# Substitutions in a helical minibinder against a clostridial nucleotidyltransferase

The target is a predicted nucleotidyltransferase from Clostridia, possibly a single domain of the protein. Its site is a largely helical surface that mixes aromatic and aliphatic side chains with charged ones.

Target sequence: MKEDILQKLKYFIKEIDQEYKIKLAYLFGSFARGEENDQSDSDIAICFMEEYSSFDDVMIRGDLIERGKETLKRKVDILNLDKAPISLKYIVVQQGIILKDNNERATFESLVLREYFDFAYYAEKYNAAILESIKNDEYFGGNNG

Starting binder sequence: SIIELLESAAEEKKDLIEFIKSQIEDREGSLEEAEEELEEGDEEQEEYIQTLENFIDELYDALARFKELYEETLELLEEAKEAQ

This is the structural model for those sequences.
Amino acid sequence: MKEDILQKLKYFIKEIDQEYKIKLAYLFGSFARGEENDQSDSDIAICFMEEYSSFDDVMIRGDLIERGKETLKRKVDILNLDKAPISLKYIVVQQGIILKDNNERATFESLVLREYFDFAYYAEKYNAAILESIKNDEYFGGNNG
Amino acid sequence: SIIELLESAAEEKKDLIEFIKSQIEDREGSLEEAEEELEEGDEEQEEYIQTLENFIDELYDALARFKELYEETLELLEEAKEAQ
């Protein structure tokens, strides 16, 4: 990832923070993983200081997408981190590059990881049981012991 | 194929285990710094330290649970390969 784009992203976040009061912001997706190309979107996850209605959330994200496209000269995607499913929150925490920090970051990330590890543990137990059933049915002629 | 699915599941658990290990290392470093800077009666710092200690314990528990799942997945993978 080029440092020029990272500085532009941090500047963009600083500008919108004056209007929408941002608690935390992360760059995630292909840019954070260093896998971006000229066609890649800039995926930005934002945790706002205020809780917005569903209508305001849509309007704010639409505004930010348009302003981000103008600033970065490429497509921008905005994720409201507070409203994201736990798997997506985990991806942001796991791979994300901080664009705006806050003294509550450590607590926020700990809560995300706690919830994700509980979810993932039971999801993987369930998945393992399914894969074992498929393995037994496909490779051993459906022998259910 | 079931072998490809099991290989993918094992790799995903391996990646998660490595991430948990990195989180433990980072948080143990933060804890060491916080303990070195602790002053008597600083309740906010004491609460932060307790939060770090609790989360580190949770990370070690998660690490153990996912290591067990990883080994289970490797066993299923080996069984599937032997059945070919």
């Amino acid at each position: 990832m080029k440092e020029d784009i990272l500085q532009k992203l941090k500047y963009f976040i600083k500008e919108i923070d004056q209007e929408y009061k941002i608690k935390l912001a992360y760059l995630f997706g292909s840019f954070a993983r260093g896998e971006e190309n000229d066609q890649s979107d800039s995926d930005i996850a934002i945790c706002f200081m205020e809780e917005y209605s569903s209508f305001d959330d849509v309007m704010i994200r639409g505004d930010l997408i348009e302003r981000g496209k103008e600033t970065l000269k490429r497509k921008v995607d905005i994720l409201n981190l507070d409203k994201a499913p736990i798997s997506l929150k985990y991806i942001v925490v796991q791979q994300g590059i901080i664009l705006k920090d806050n003294n509550e970051r450590a607590t926020f990330e700990s809560l995300v990881l706690r919830e994700y590890f509980d979810f993932a543990y039971y999801a993987e137990k369930y998945n393992a049981a399914i894969l074992e059933s498929i393995k037994n049915d496909e490779y051993f002629g459906g022998n259910n012991g | 194929s079931i072998i490809e699915l099991l290989e993918s599941a094992a790799e995903e658990k391996k990646d998660l285990i490595e991430f948990i290990k990195s989180q433990i290392e980072d948080r143990e470093g933060s804890l060491e710094e916080a303990e070195e800077e602790l002053e008597e009666g600083d309740e906010e710092q004491e609460e932060y330290i307790q939060t770090l200690e609790n989360f580190i314990d949770e990370l070690y528990d998660a690490l153990a649970r996912f290591k067990e799942l990883y080994e289970e997945t490797l066993e299923l993978l080996e069984e599937a390969k032997e059945a070919q």

The 84-residue binder lays two helices across the site, covering the target's L113, F117, Y121 and L131 and forming salt bridges with R114, D118, E124 and K135. Throughout, positions up to 84 belong to the binder, and residues numbered 90 or higher belong to the target. All structures and binding changes are computational predictions, not experimental observations. Each round is compared with the parent sequence, the best design up to that point.

## Round 1: A to S at position 9, E to F at position 12

These first-helix substitutions are predicted to be advantageous, and both are carried forward. E12 holds a negative charge near the target's E124, whereas F12 packs against that residue. S9, like the alanine before it, only grazes the target. Exchanging repulsion for packing plausibly explains the gain, although neither substitution is tested alone.

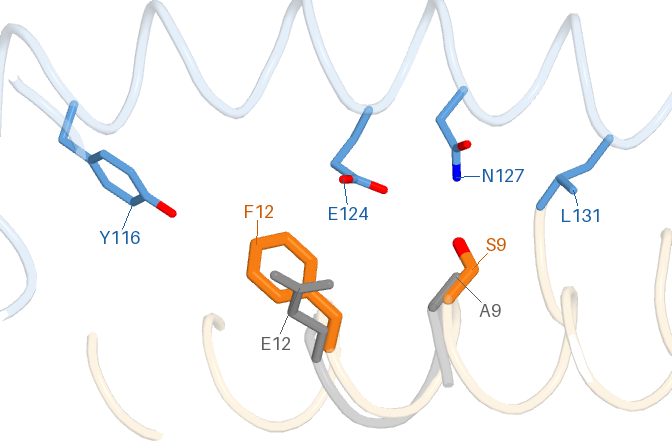
A to S at position 9 and E to F at position 12 near Y116, E124, N127 and L131, with old side chains gray, new ones orange and target residues blue. These views use one predicted model apiece and draw its polar contacts as dashes; a bond that most other predictions lack is treated as absent in the text.

## Round 2: S to F at position 9, F to T at position 55

The pair is predicted to be damaging, so the parent sequence stands. F9 gains packing against N127 and L131, while the binder's L5 loses its contact with L131. On the second helix, T55 hydrogen-bonds to S110 but no longer reaches L113. The lost hydrophobic contacts may outweigh the additions.

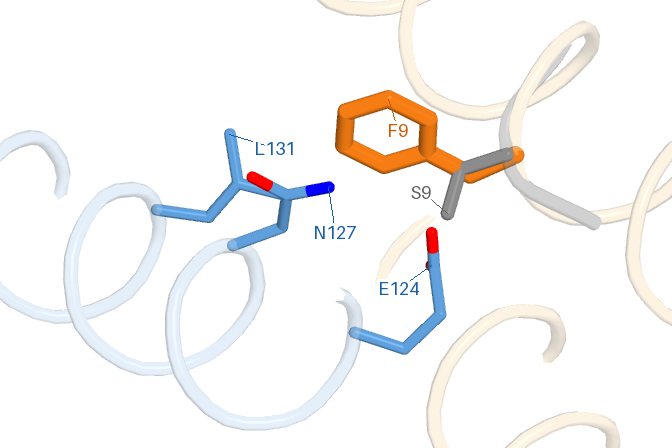
S to F at position 9, beside the target's E124, N127 and L131.

## Round 3: S to Q at position 30, L to I at position 76

Together these are predicted to be advantageous, and they enter the parent sequence. Local contacts do not explain why: position 30 has no stable target partner, and position 76 rests against E132 before and after. Elsewhere, T51 meets A106, F55 reaches E109 and E72 pairs with K125, while R27, E58 and L59 each give up a contact.

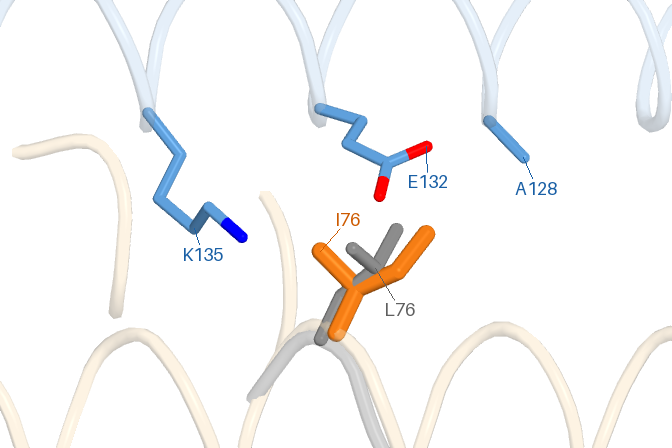
L to I at position 76, with target residues A128, E132 and K135.

## Round 4: E to N at position 58, L to E at position 69

This second-helix pair is predicted to be tolerated, without gain, and is not retained. N58 forfeits the salt bridge to R114. E69 still packs against Y121 and K125 and forms a salt bridge with K125, but E72 loses its own bridge to that lysine. The new pairing seems merely to replace an existing one.

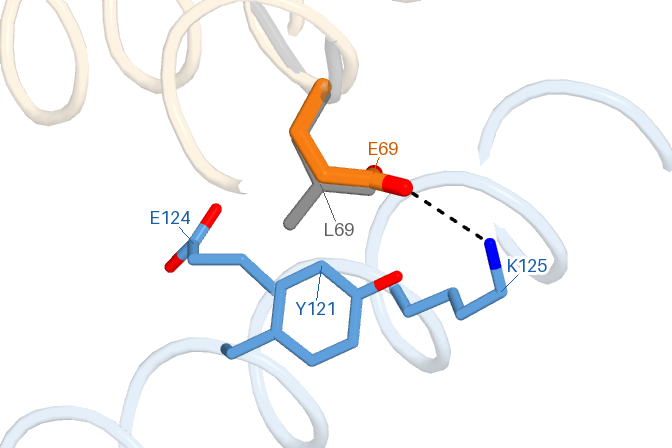
L to E at position 69, near the target's Y121, E124 and K125.

## Round 5: L to I at position 16, I to R at position 20

Predicted to be severely damaging, this combination is discarded. L16 and I20 both lie against the target's F117 in the parent sequence, and the variant cannot be placed reliably. Burying a charged arginine in that hydrophobic contact is a likelier problem than exchanging leucine for its isomer.

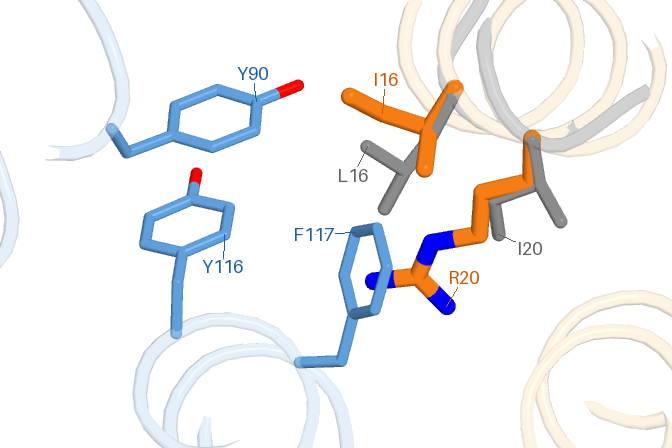
I to R at position 20 and L to I at position 16, overlaid on the parent pose beside target Y90, Y116 and F117.

## Round 6: D to T at position 61, R to Y at position 65

The substitutions are predicted to be strongly damaging and are dropped. Position 61 makes no lasting target contact in either form. Y65 preserves packing against Y121 but cannot reproduce arginine's salt bridge with D118. That loss may be responsible, although the contacts gained in round 3 also disappear.

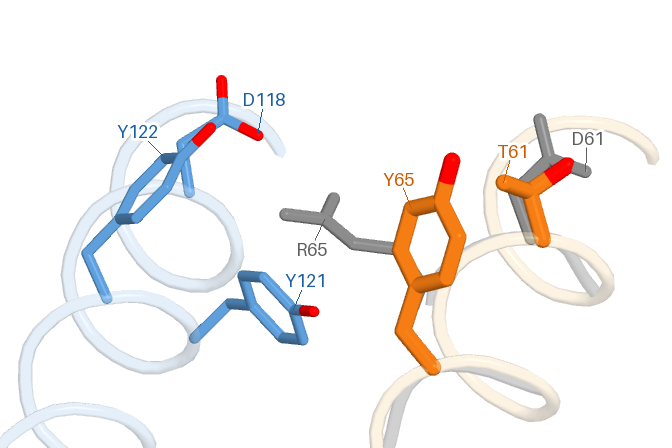
R to Y at position 65 and D to T at position 61, with target D118, Y121 and Y122.

## Round 7: L to W at position 6, A to L at position 62, R to V at position 65, A to K at position 80

This set is predicted to be highly damaging, and none of it is kept. No dependable binding geometry emerges. Larger side chains replace those facing L131, F117 and K135, the lysine bringing a like charge toward K135, and valine cannot pair with D118. Crowding and poorer electrostatics could both contribute.

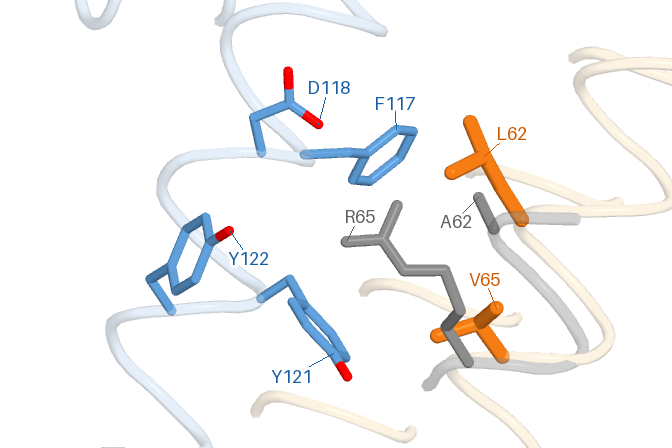
R to V at position 65 and A to L at position 62, with target F117, D118, Y121 and Y122.

## Round 8: R to I at position 65, L to E at position 69

The prediction is that these are severely damaging, so the parent sequence remains. Both original residues cover Y121, and the variant's placement is uncertain. Because E69 is tolerated in round 4, suspicion falls mainly on removing R65 and its bridge to D118.

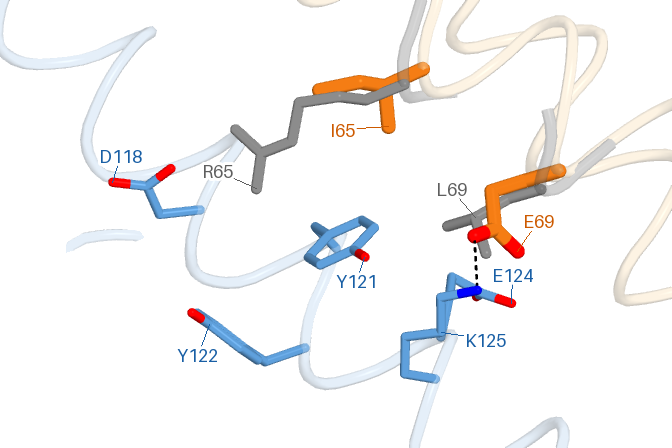
L to E at position 69 and R to I at position 65, with target D118, Y121, Y122, E124 and K125.

## Round 9: L to A at position 5, K to L at position 13, L to I at position 16, A to N at position 62

The combination is predicted to be advantageous and becomes the parent sequence. Each position keeps its packing partner: A5 meets L131, L13 meets E124, and I16 and N62 meet F117. The salt bridge from K13 to E124 is lost, as is the contact of I2 with L131, while L69 now also reaches E124. A better overall fit is possible, but no single substitution can be credited. The presence of I16 here points to R20 as the difficulty in round 5.

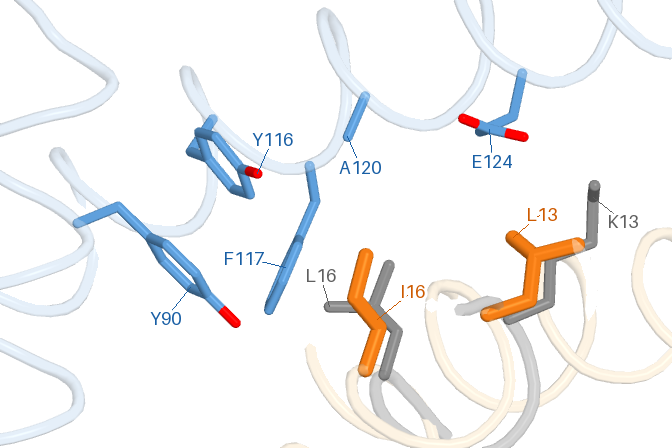
L to I at position 16 and K to L at position 13, with target Y90, Y116, F117, A120 and E124.

## Round 10: T to I at position 51, E to D at position 72

These substitutions are predicted to be tolerated, with little net effect, and are not adopted. I51 sits against A106 as threonine does. The shorter D72 loses the salt bridge to K125, suggesting that this pairing is dispensable.

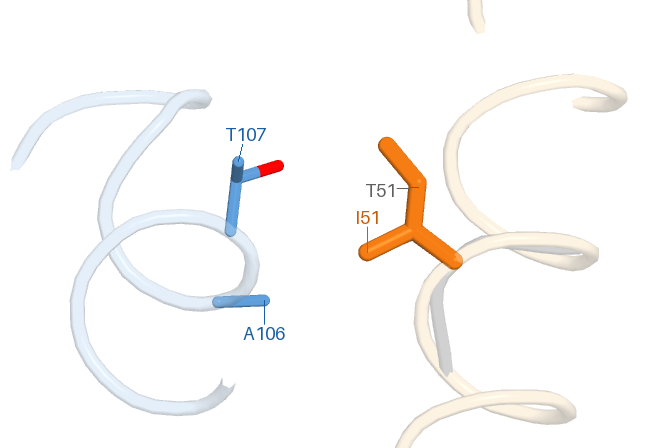
T to I at position 51, beside the target's A106 and T107.

## Round 11: A to L at position 5, S to A at position 9, F to E at position 12, N to A at position 62

Restoring these starting residues is predicted to be damaging, and the parent sequence is kept. A9 cannot make the hydrogen bond that S9 now donates to E124, E12 again places like charges together, and A62 only brushes F117. Position 5 contacts L131 either way. The result supports the importance of the residues around E124 without isolating any one.

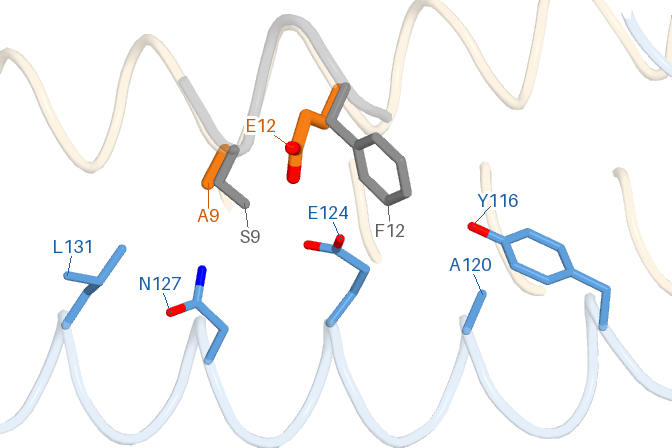
F to E at position 12 and S to A at position 9, with target Y116, A120, E124, N127 and L131.

## Round 12: L to M at position 59, L to I at position 69

The pair is predicted to be damaging and is set aside. M59 packs more fully against L113 and F117, and I69 retains leucine's partners, so the local contacts offer no explanation. Elsewhere, I2, Q23 and F55 lose packing against E138, L113 and E109, respectively, which may reflect a subtly poorer fit.

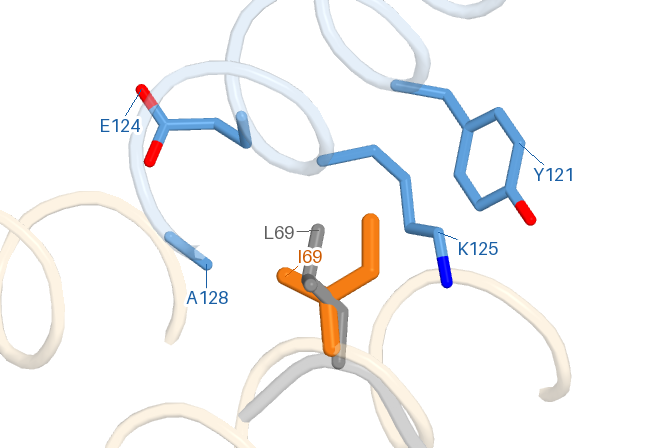
L to I at position 69, near target Y121, E124, K125 and A128.

## Round 13: I to W at position 20, A to L at position 80

Enlarging both side chains is predicted to be very damaging, and neither substitution is retained. I20 faces F117 and A80 faces K135 in the parent sequence, but the variant has no well-defined binding mode. One or both positions probably lack room for the added bulk.

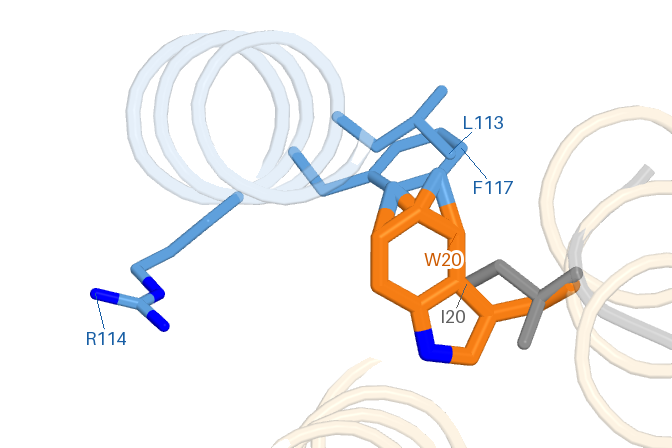
I to W at position 20, with the target's L113, R114 and F117.

## Round 14: A to F at position 5, K to I at position 81

The variant is predicted to be tolerated but no better, leaving the parent sequence unchanged. F5 contacts L131 as alanine does, and neither residue at position 81 engages the target consistently. Position 5 appears to accommodate nonpolar side chains of quite different sizes.

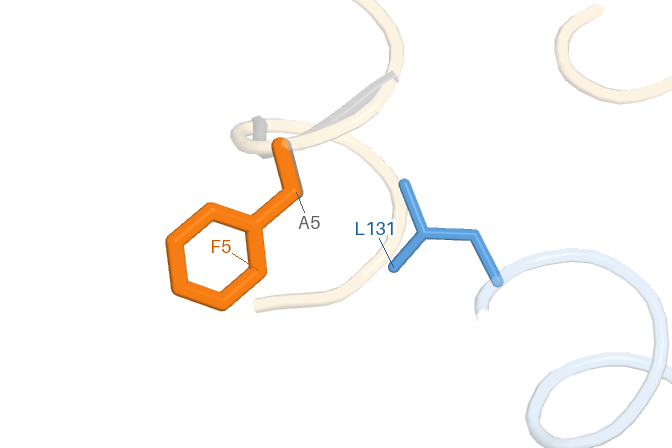
A to F at position 5, beside the target's L131.

## Round 15: I to A at position 16, F to L at position 55

Jointly, these are predicted to be severely damaging and are not carried forward. In the parent sequence, I16 covers F117 and F55 spans E109, S110 and L113. With both made smaller, the binder cannot be positioned with confidence, plausibly because too little hydrophobic surface remains to anchor it.

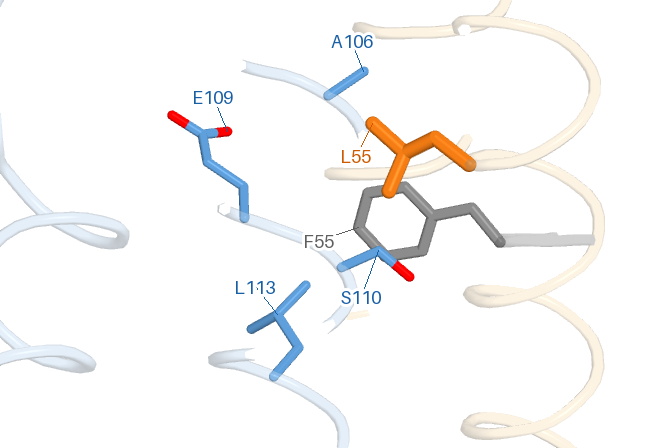
F to L at position 55, with target A106, E109, S110 and L113.

## Round 16: L to K at position 6, F to A at position 55, L to K at position 59, R to K at position 65

This set is predicted to be strongly damaging and is discarded. The binder shifts on the target. K6 and A55 retain only glancing contacts, and K59 hydrogen-bonds to S110 but brings charge to a position that bordered L113 and F117. K65 keeps the contact with Y121 yet misses D118 despite its positive charge. Several losses probably add together.

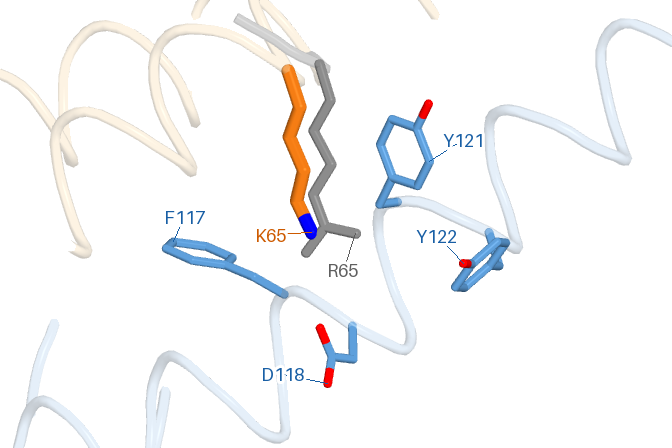
R to K at position 65, near target F117, D118, Y121 and Y122.

## Round 17: E to D at position 72, A to E at position 80

The pair is predicted to be highly damaging, so the parent sequence stands. D72 again loses the bridge to K125. E80 forms no salt bridge with K135 and gives up alanine's close packing there. Since D72 is tolerated in round 10, E80 is the likelier cause.

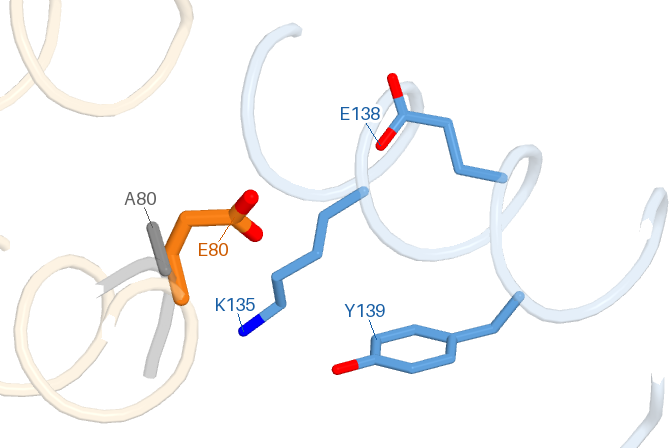
A to E at position 80, with target K135, E138 and Y139.

## Round 18: F to H at position 12, E to L at position 58

Predicted to be tolerated and roughly neutral, these substitutions are not adopted. H12 keeps the packing against E124 and adds a hydrogen bond to it. L58 trades the R114 salt bridge for packing against S110 and R114. Both positions seem to accept more than one chemistry.

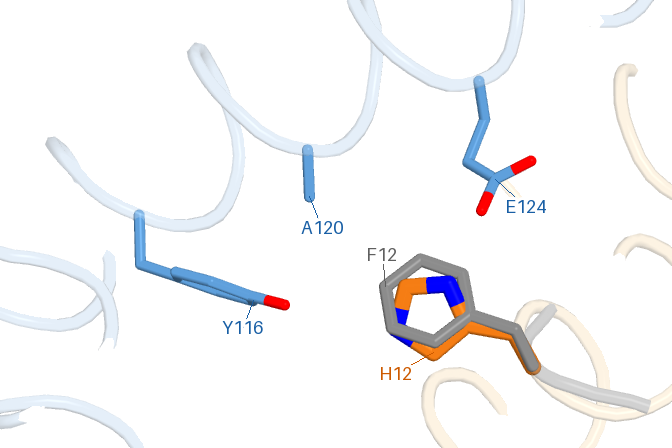
F to H at position 12, beside target Y116, A120 and E124.

## The resulting design

The best design combines the substitutions of rounds 1, 3 and 9. Together they are predicted to be strongly advantageous relative to the start, and the interface is modelled with confidence.

Final binder sequence: SIIEALESSAEFLKDIIEFIKSQIEDREGQLEEAEEELEEGDEEQEEYIQTLENFIDELYDNLARFKELYEETLEILEEAKEAQ

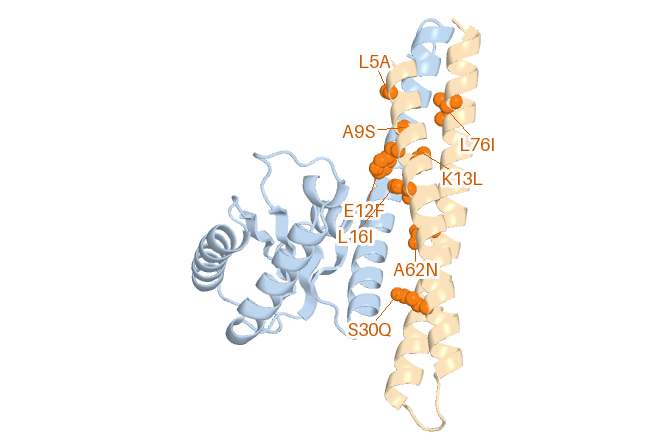
The final complex, with the target pale blue, the binder pale orange and side chains that differ from the start as orange spheres.

## What the target favors in a binder

The predictions favor hydrophobic coverage of the target's L113, F117 and Y121, with medium aliphatic side chains at binder positions 16 and 20 and phenylalanine at 55. F19 and F66 also pack broadly here but are never varied. Arginine appears preferred at 65, where it both lies against Y121 and pairs with D118. Every variant replacing it fares much worse, although each carries other substitutions.

Around E124, the favored arrangement is serine at 9, an aromatic ring at 12 and leucine at 13. Toward L131 and K135, the best design keeps leucine at 6 and a small alanine at 80. Positions 5, 51, 58 and 72 appear more permissive.

The predictions argue against an acid at 12, added charge or bulk at 20 or 80, and smaller side chains at 55. They also suggest judging salt bridges individually: those to R114, E124 and K125 can be lost without a net predicted penalty, whereas the one to D118 appears worth preserving.